# Swapping side chains in an antibody against an ABM domain protein

The target was an ABM domain-containing protein from Gammaproteobacteria, possibly a single domain of it, and the binder was an antibody Fv. All structures and binding effects here were computed, not measured, and may be mistaken.

Target sequence: MIVIRIRLKVDQENKHALLTHLKTEVQKNKTLSGCLTYSLYQDVSESNTYLLYEEWDNLESFNLYKNSAEFQKIMIALSPLLAGPPDSVYYDSEIVGP

Starting design: VH: EVKLEESGGGLVQPGGSMKLSCVASRFNIRYYNMNWVRQSPEKGLEWVAQINDQLQNYATHYAESVKGRFTISRDDSKSSVYLQMNNLRAEDTGIYYCTGEFFLNWGQGTLVTVSA VL: DIVMTQAAPSVPVTPGESVSISCRSSKSLDDPEEGYQLYWFLQRPGQSPQLLIYRIEDRFSGVPDRFSGSGSGTAFTLRISRVEAEDVGVYYCMQSSRTSSTFGAGTKLELK

The two are predicted to dock like this:
């Protein structure tokens, strides 16, 4: 299972635009083949910091997504809005339980 | 704001070599494909090379006109992309741009002149 | 390699008019296995190219809605309604695949 954690920092003036673009696209991307989770979270202690959290069933599914129009749309929407580069971490993971 | 800054251009004789550099500021190139695009008055814009990110094993792709002569490389720890150009020809003369994934961001270009 | 053809090297225009710029590919870009993408760029005098349209018809952030893209298969069009003086420059179409990209020769938009 591939887990992706992307920390996004946005200037206050761009926050509305970021949420407007991402709310719809995040919901659409939940339905992509091989996507197990696709969610946007807000840091409760830093209101201009967001976590984009993704789980994919395997690397092949994620690589298809990276080459897709859906990925392109998210990246293009984010690029002009961020206060700095996204902080991205990728894991090759296995579920240990329940 | 994202900035790409090219360097290393100049005058070179046919058959010579040159290495271009591109440094990204305020942009983490680690997870994105990077490209070189050149421009001349005769041909306009011409894509030259692409290097993929780490998840795609840094795979490289070249325009047919430069295959075997040019090598694209990257150093993600320095936010840098390079273009090694060997056996240069007059038709390689132009402004060389570094561009990001989906061609969203373009540098200002560096001039390469191949002339006897 | 796919050849991208922009038949008109220049198009004269009066401010406030609408214009269309054409682009044709030597192969259909409708092949989902090849992952072809169609872009439009503007290069203003003395500047680097800038993205206008991606995926045939999608505007990049900040691009005015008077710019629109259309097309399919081998034929693509950029439409500019109510042309403004700042729209002058060279317009390039480009196809991009997973392994290569190819630009058209460009179409210069000039004020009459």

Binder residues are labelled HC (heavy chain) or LC (light chain), and unlabelled residues belong to the target. Numbering is sequential along each chain.

The starting design sat across a helical surface and a neighbouring strand. HC Y31 and HC L55 lay against the strand at Y90, while HC D53 formed a salt bridge with K66. HC Y32 and HC F102 covered M75, LC Y39 hydrogen-bonded to Q72, and HC L104, LC Y54 and LC F60 gathered around I76. Each variant was built on the best design so far, called the template, and compared with it.

## 1. HC L104Y and LC R98N

HC L104, in CDR-H3, rested against I76, while LC R98, in CDR-L3, only grazed N67. Here their swaps to tyrosine and asparagine were examined. Predicted binding was greatly diminished.

The complex could not be modelled reliably. Tyrosine may have been too bulky for the space beside I76, but the paired swaps left the cause uncertain.

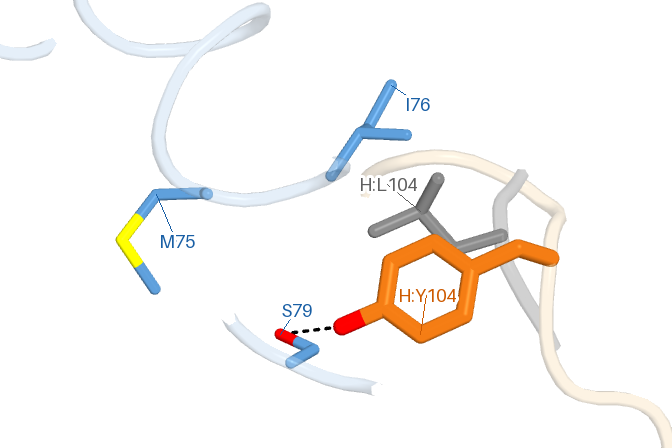
HC L104Y near target M75, I76 and S79, with the old side chain gray, the new one orange and target residues blue. Dashes in these pictures mark polar contacts in a single prediction; some don't hold up in repeat predictions, and the text doesn't count them.

## 2. HC Q54I and HC L55T

In CDR-H2, HC Q54 had no lasting contact, and HC L55 lay against F62 and Y90. Relative to the template, isoleucine and threonine at these positions strengthened the predicted association, and both swaps were carried forward.

HC T55 met L59 and Y90 and hydrogen-bonded to N63, including through backbone. HC Y31 gained contact with V89 and a hydrogen bond to the Y90 backbone, while HC I54 stayed off the target. Threonine's methyl and hydroxyl plausibly suited this partly polar patch, though neither swap was tested alone.

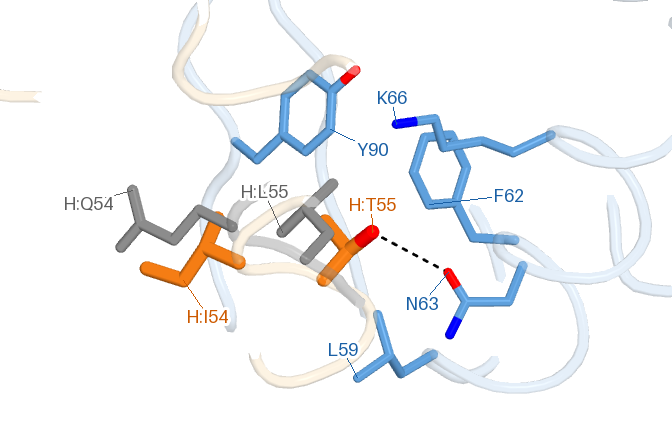
HC L55T and HC Q54I with target L59, F62, N63, K66 and Y90.

## 3. HC Y32W and LC Y54V

HC Y32, in CDR-H1, touched M75, and the framework residue LC Y54 touched Q72 and I76. Where tryptophan and valine replaced them, predicted affinity slipped.

Both new residues kept those partners, but HC F102 lost contact with I76. Enlarging one side chain and shrinking another may have disturbed the fit along this helix.

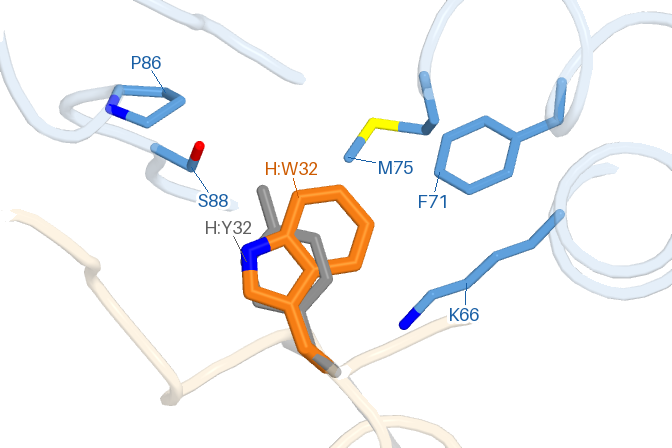
HC Y32W with target K66, F71, M75, P86 and S88.

## 4. HC L104M and LC R98Y

HC L104 leaned on I76, and LC R98 lay at the fringe of N67. When methionine and tyrosine were introduced, computed binding went down.

HC M104 reached both I76 and S79, whereas LC Y98 found no stable partner. The longer reach brought no net benefit, perhaps because flexible methionine filled the site less snugly than leucine.

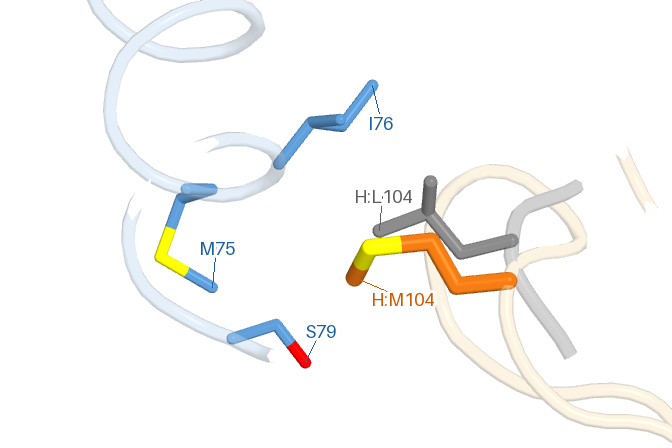
HC L104M with target M75, I76 and S79.

## 5. HC Q56R and LC Y39V

HC Q56, in CDR-H2, brushed N63 and N67, while LC Y39, in CDR-L1, hydrogen-bonded to Q72. With arginine and valine in their places, predicted binding was essentially unaffected, and the template was kept.

HC R56 lay against K66, bringing positive charges together, and LC V39 lost touch with the target. The added contact may have offset the repulsion and the missing hydrogen bond.

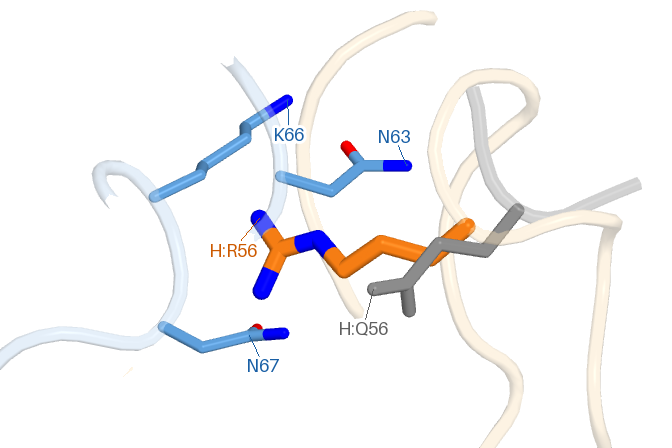
HC Q56R with target N63, K66 and N67.

## 6. LC F60N and LC R98K

LC F60, in CDR-L2, covered I76, and LC R98 skimmed N67. Swapping them for asparagine and lysine did not appreciably alter the modelled association, so neither swap was retained.

LC N60 scarcely reached I76, and LC K98 had no regular partner. However, LC S61 gained a hydrogen bond to the I76 backbone, which may have compensated for the lost ring.

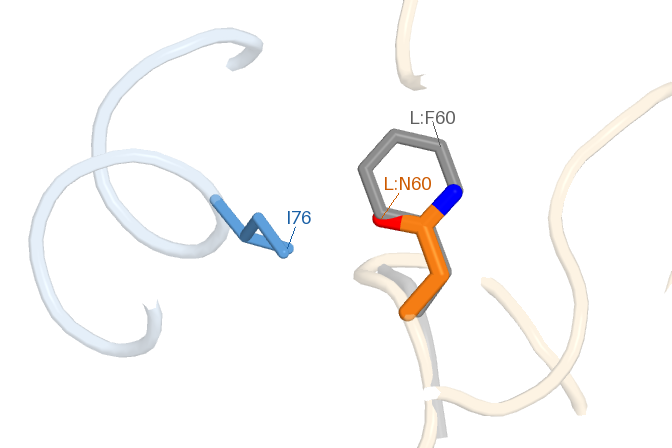
LC F60N with target I76.

## 7. HC Y31M and HC Y32M

HC Y31 lay along S88, V89 and Y90, with backbone hydrogen bonds involving K66 and Y90, and HC Y32 touched M75. Where both became methionine, predicted affinity was roughly preserved, and the template stood.

HC M31 nestled against I4, F62, S88 and Y90 without those hydrogen bonds, while HC M32 disengaged. HC I54 picked up Y90, and HC T55 picked up F62. Hydrophobic contact apparently made up for the losses.

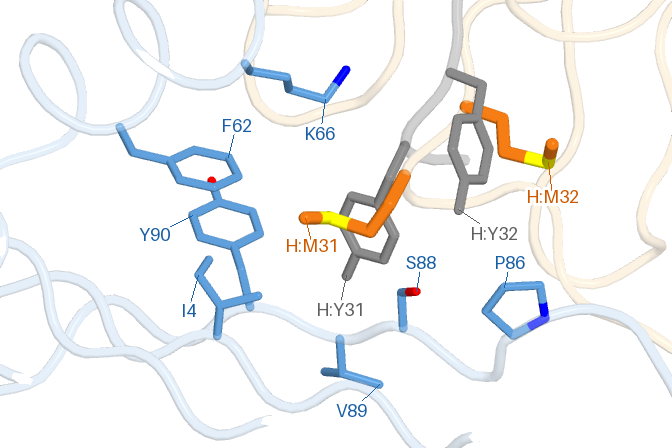
HC Y31M and HC Y32M with target I4, F62, K66, P86, S88, V89 and Y90.

## 8. HC Q56S and LC R98L

HC Q56 made glancing contact with N63 and N67, as LC R98 did with N67. When serine and leucine were put in, computed binding went up, and the pair entered the template.

LC L98 settled against N67, while HC S56 only brushed N63. LC Q37 traded a hydrogen bond to Q72 for simple contact, and LC R55 left A69 and Q72. Leucine may have fitted against N67 better than a long, charged side chain did, but its share of the gain was not isolated.

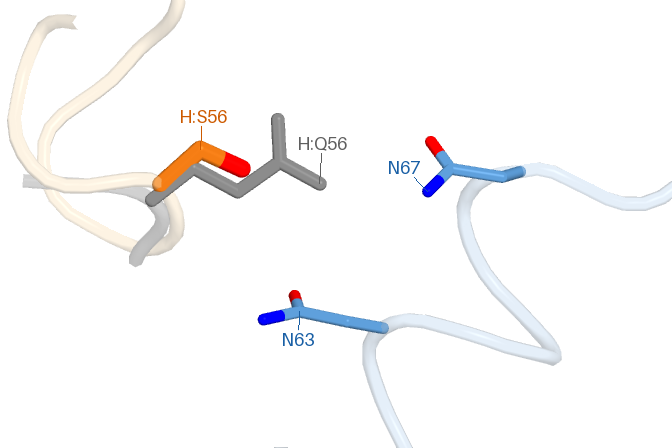
HC Q56S with target N63 and N67.

## 9. HC F27I and HC L104Y

HC F27, in CDR-H1, rested on the loop residue P85, and HC L104 on I76. Here isoleucine and tyrosine were examined in their places. Predicted binding was sharply diminished.

No dependable binding arrangement emerged. HC L104Y had now accompanied a large loss with different partner swaps, which cast suspicion on it, although removing the ring from P85 could also have mattered.

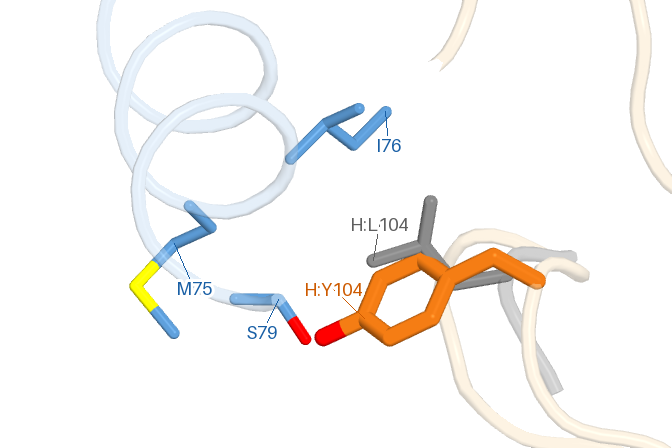
HC L104Y near target M75, I76 and S79.

## 10. HC N28W and LC S61T

HC N28, in CDR-H1, had no persistent contact, while LC S61, in CDR-L2, touched P80. Relative to the template, tryptophan and threonine greatly weakened the predicted association.

The binder's placement was too uncertain for contacts to explain the result. Both swaps added bulk, which might have crowded the interface or reshaped a loop.

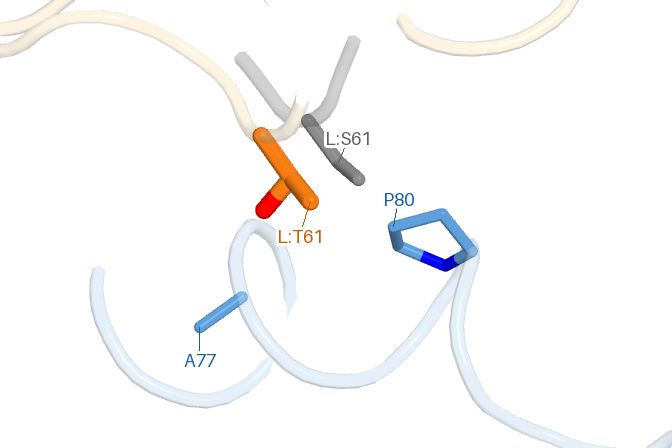
LC S61T near target A77 and P80.

## 11. LC Y54W and LC L98S

LC Y54 lay against I76, and LC L98 against N67. Where tryptophan and serine were substituted, predicted affinity fell steeply.

Again there was no trustworthy model of the complex. Tryptophan may have fitted poorly beside I76, or serine may have been too short to replace leucine's contact.

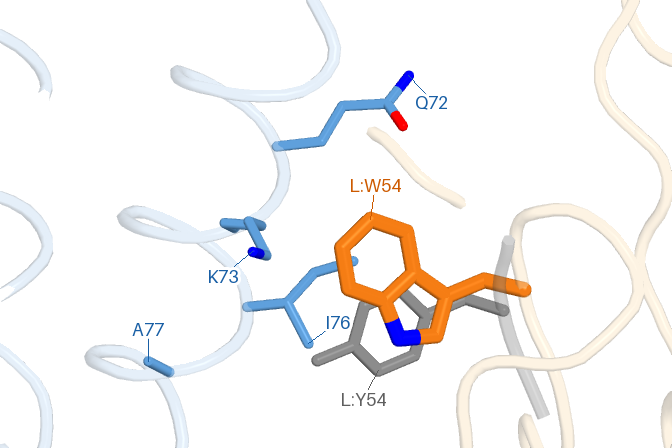
LC Y54W near target Q72, K73, I76 and A77.

## 12. LC Q37E and LC Y54L

LC Q37, in CDR-L1, touched Q72, and LC Y54 touched I76. When they became glutamate and leucine, computed binding went far down.

The variant could not be placed with confidence. Smaller and larger replacements for LC Y54 had now all accompanied losses, suggesting that tyrosine's particular shape mattered, though glutamate's new charge could have contributed here.

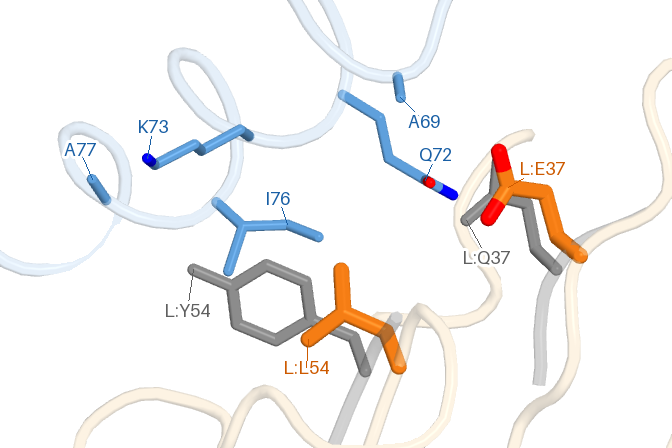
LC Y54L and LC Q37E near target A69, Q72, K73, I76 and A77.

## 13. LC R55Y and LC F60Q

LC R55, in CDR-L2, pressed against the likewise positive K73, while LC F60 covered I76 and P80. With tyrosine and glutamine in their places, predicted binding was little affected, and the template remained.

LC Y55 met A69 and K73, and LC D58 formed a salt bridge with K73. LC Q60 only skimmed its predecessor's partners. Better charge pairing may have been cancelled by poorer hydrophobic cover.

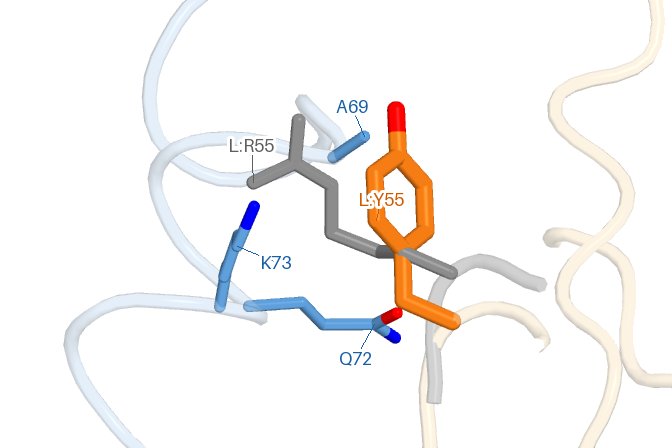
LC R55Y with target A69, Q72 and K73.

## 14. LC R55P

LC R55 still held its positive charge against K73. Relative to the template, a lone swap to proline strengthened the predicted association and was carried forward.

LC P55 kept contact with K73, and the salt bridge from LC D58 appeared again. LC Q37 shifted from Q72 to A69, and HC V2 reached P85. Removing the repulsion probably freed K73 to pair with the aspartate, this time with LC F60 intact. Proline may also have stiffened the loop.

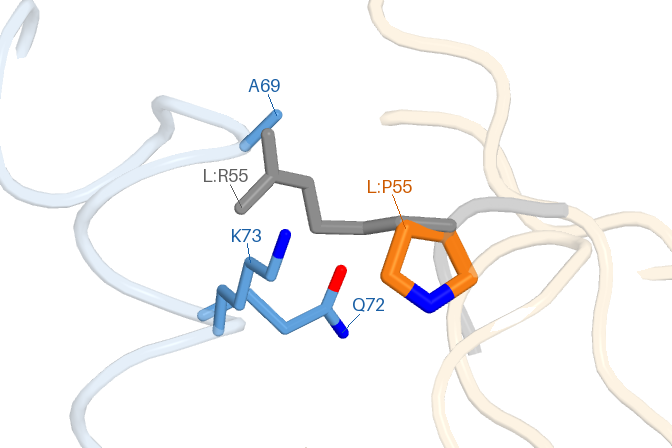
LC R55P with target A69, Q72 and K73.

## 15. HC L104T and LC L98W

HC L104 sat against I76, and LC L98 against N67. Where threonine and tryptophan replaced them, predicted affinity dropped markedly.

Both kept their partners, but HC V2 left P85 and LC Q37 left A69. These changes only partly explained so large a loss. Threonine may have covered I76 poorly, or tryptophan may have nudged the binder aside.

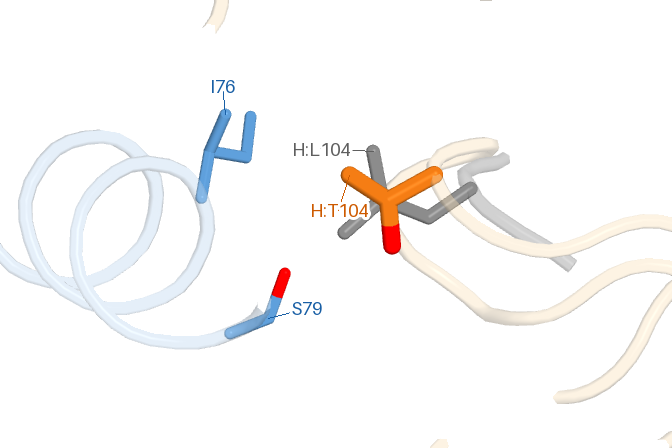
HC L104T with target I76 and S79.

## 16. HC Y31H and HC L104F

HC Y31 spanned S88 to Y90 and hydrogen-bonded with K66 and Y90, while HC L104 contacted I76. When histidine and phenylalanine were introduced, computed binding went down severely.

No reliable complex was obtained. As with tyrosine, a ring at HC position 104 may have crowded the I76 site, though histidine could also have loosened the hold on the strand.

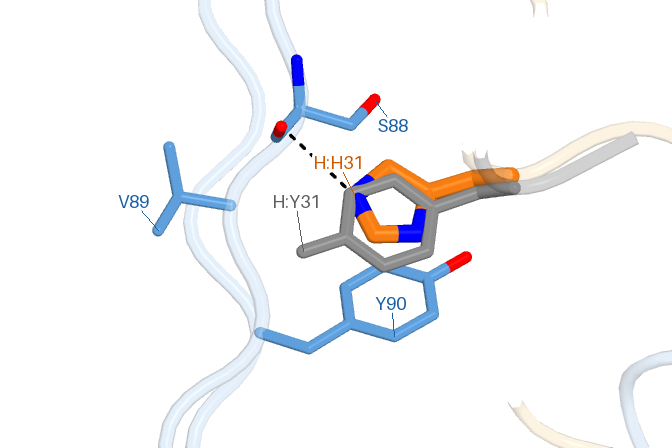
HC Y31H near target S88, V89 and Y90.

## What this target wants from a binder

The best design was variant 14, carrying HC Q54I, HC L55T, HC Q56S, LC R55P and LC R98L. It was predicted to bind far better than the starting design, with moderate confidence in the modelled interface.

Final design: VH: EVKLEESGGGLVQPGGSMKLSCVASRFNIRYYNMNWVRQSPEKGLEWVAQINDITSNYATHYAESVKGRFTISRDDSKSSVYLQMNNLRAEDTGIYYCTGEFFLNWGQGTLVTVSA VL: DIVMTQAAPSVPVTPGESVSISCRSSKSLDDPEEGYQLYWFLQRPGQSPQLLIYPIEDRFSGVPDRFSGSGSGTAFTLRISRVEAEDVGVYYCMQSSLTSSTFGAGTKLELK

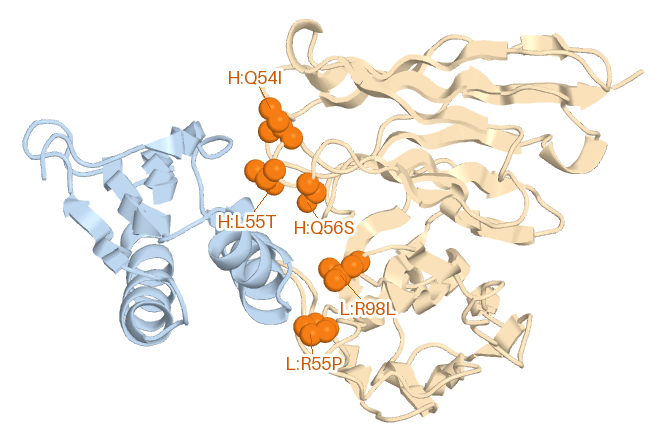
The whole final complex, with the target pale blue, the binder pale orange and side chains that differ from the start as orange spheres.

The predictions favored close hydrophobic cover of M75 and I76, centred on HC F102, HC L104 and LC Y54. Every variant replacing either of the latter two fared worse, although each carried another swap. LC F60 and the hydrogen bond from LC Y39 to Q72 appeared more negotiable.

The strand around Y90 suited a large side chain at HC position 31, either tyrosine with its hydrogen bonds or methionine with broader hydrophobic contact. Nearby, the favored design offered N63 a small hydrogen-bonding residue, HC T55, and N67 a medium aliphatic one, LC L98.

The target's lysines were best met by acids, HC D53 for K66 and LC D58 for K73, with neutral proline at LC position 55. The predictions argued against a positive charge beside K73, aromatic rings at HC position 104, and trading away the leucine and tyrosine that flanked I76.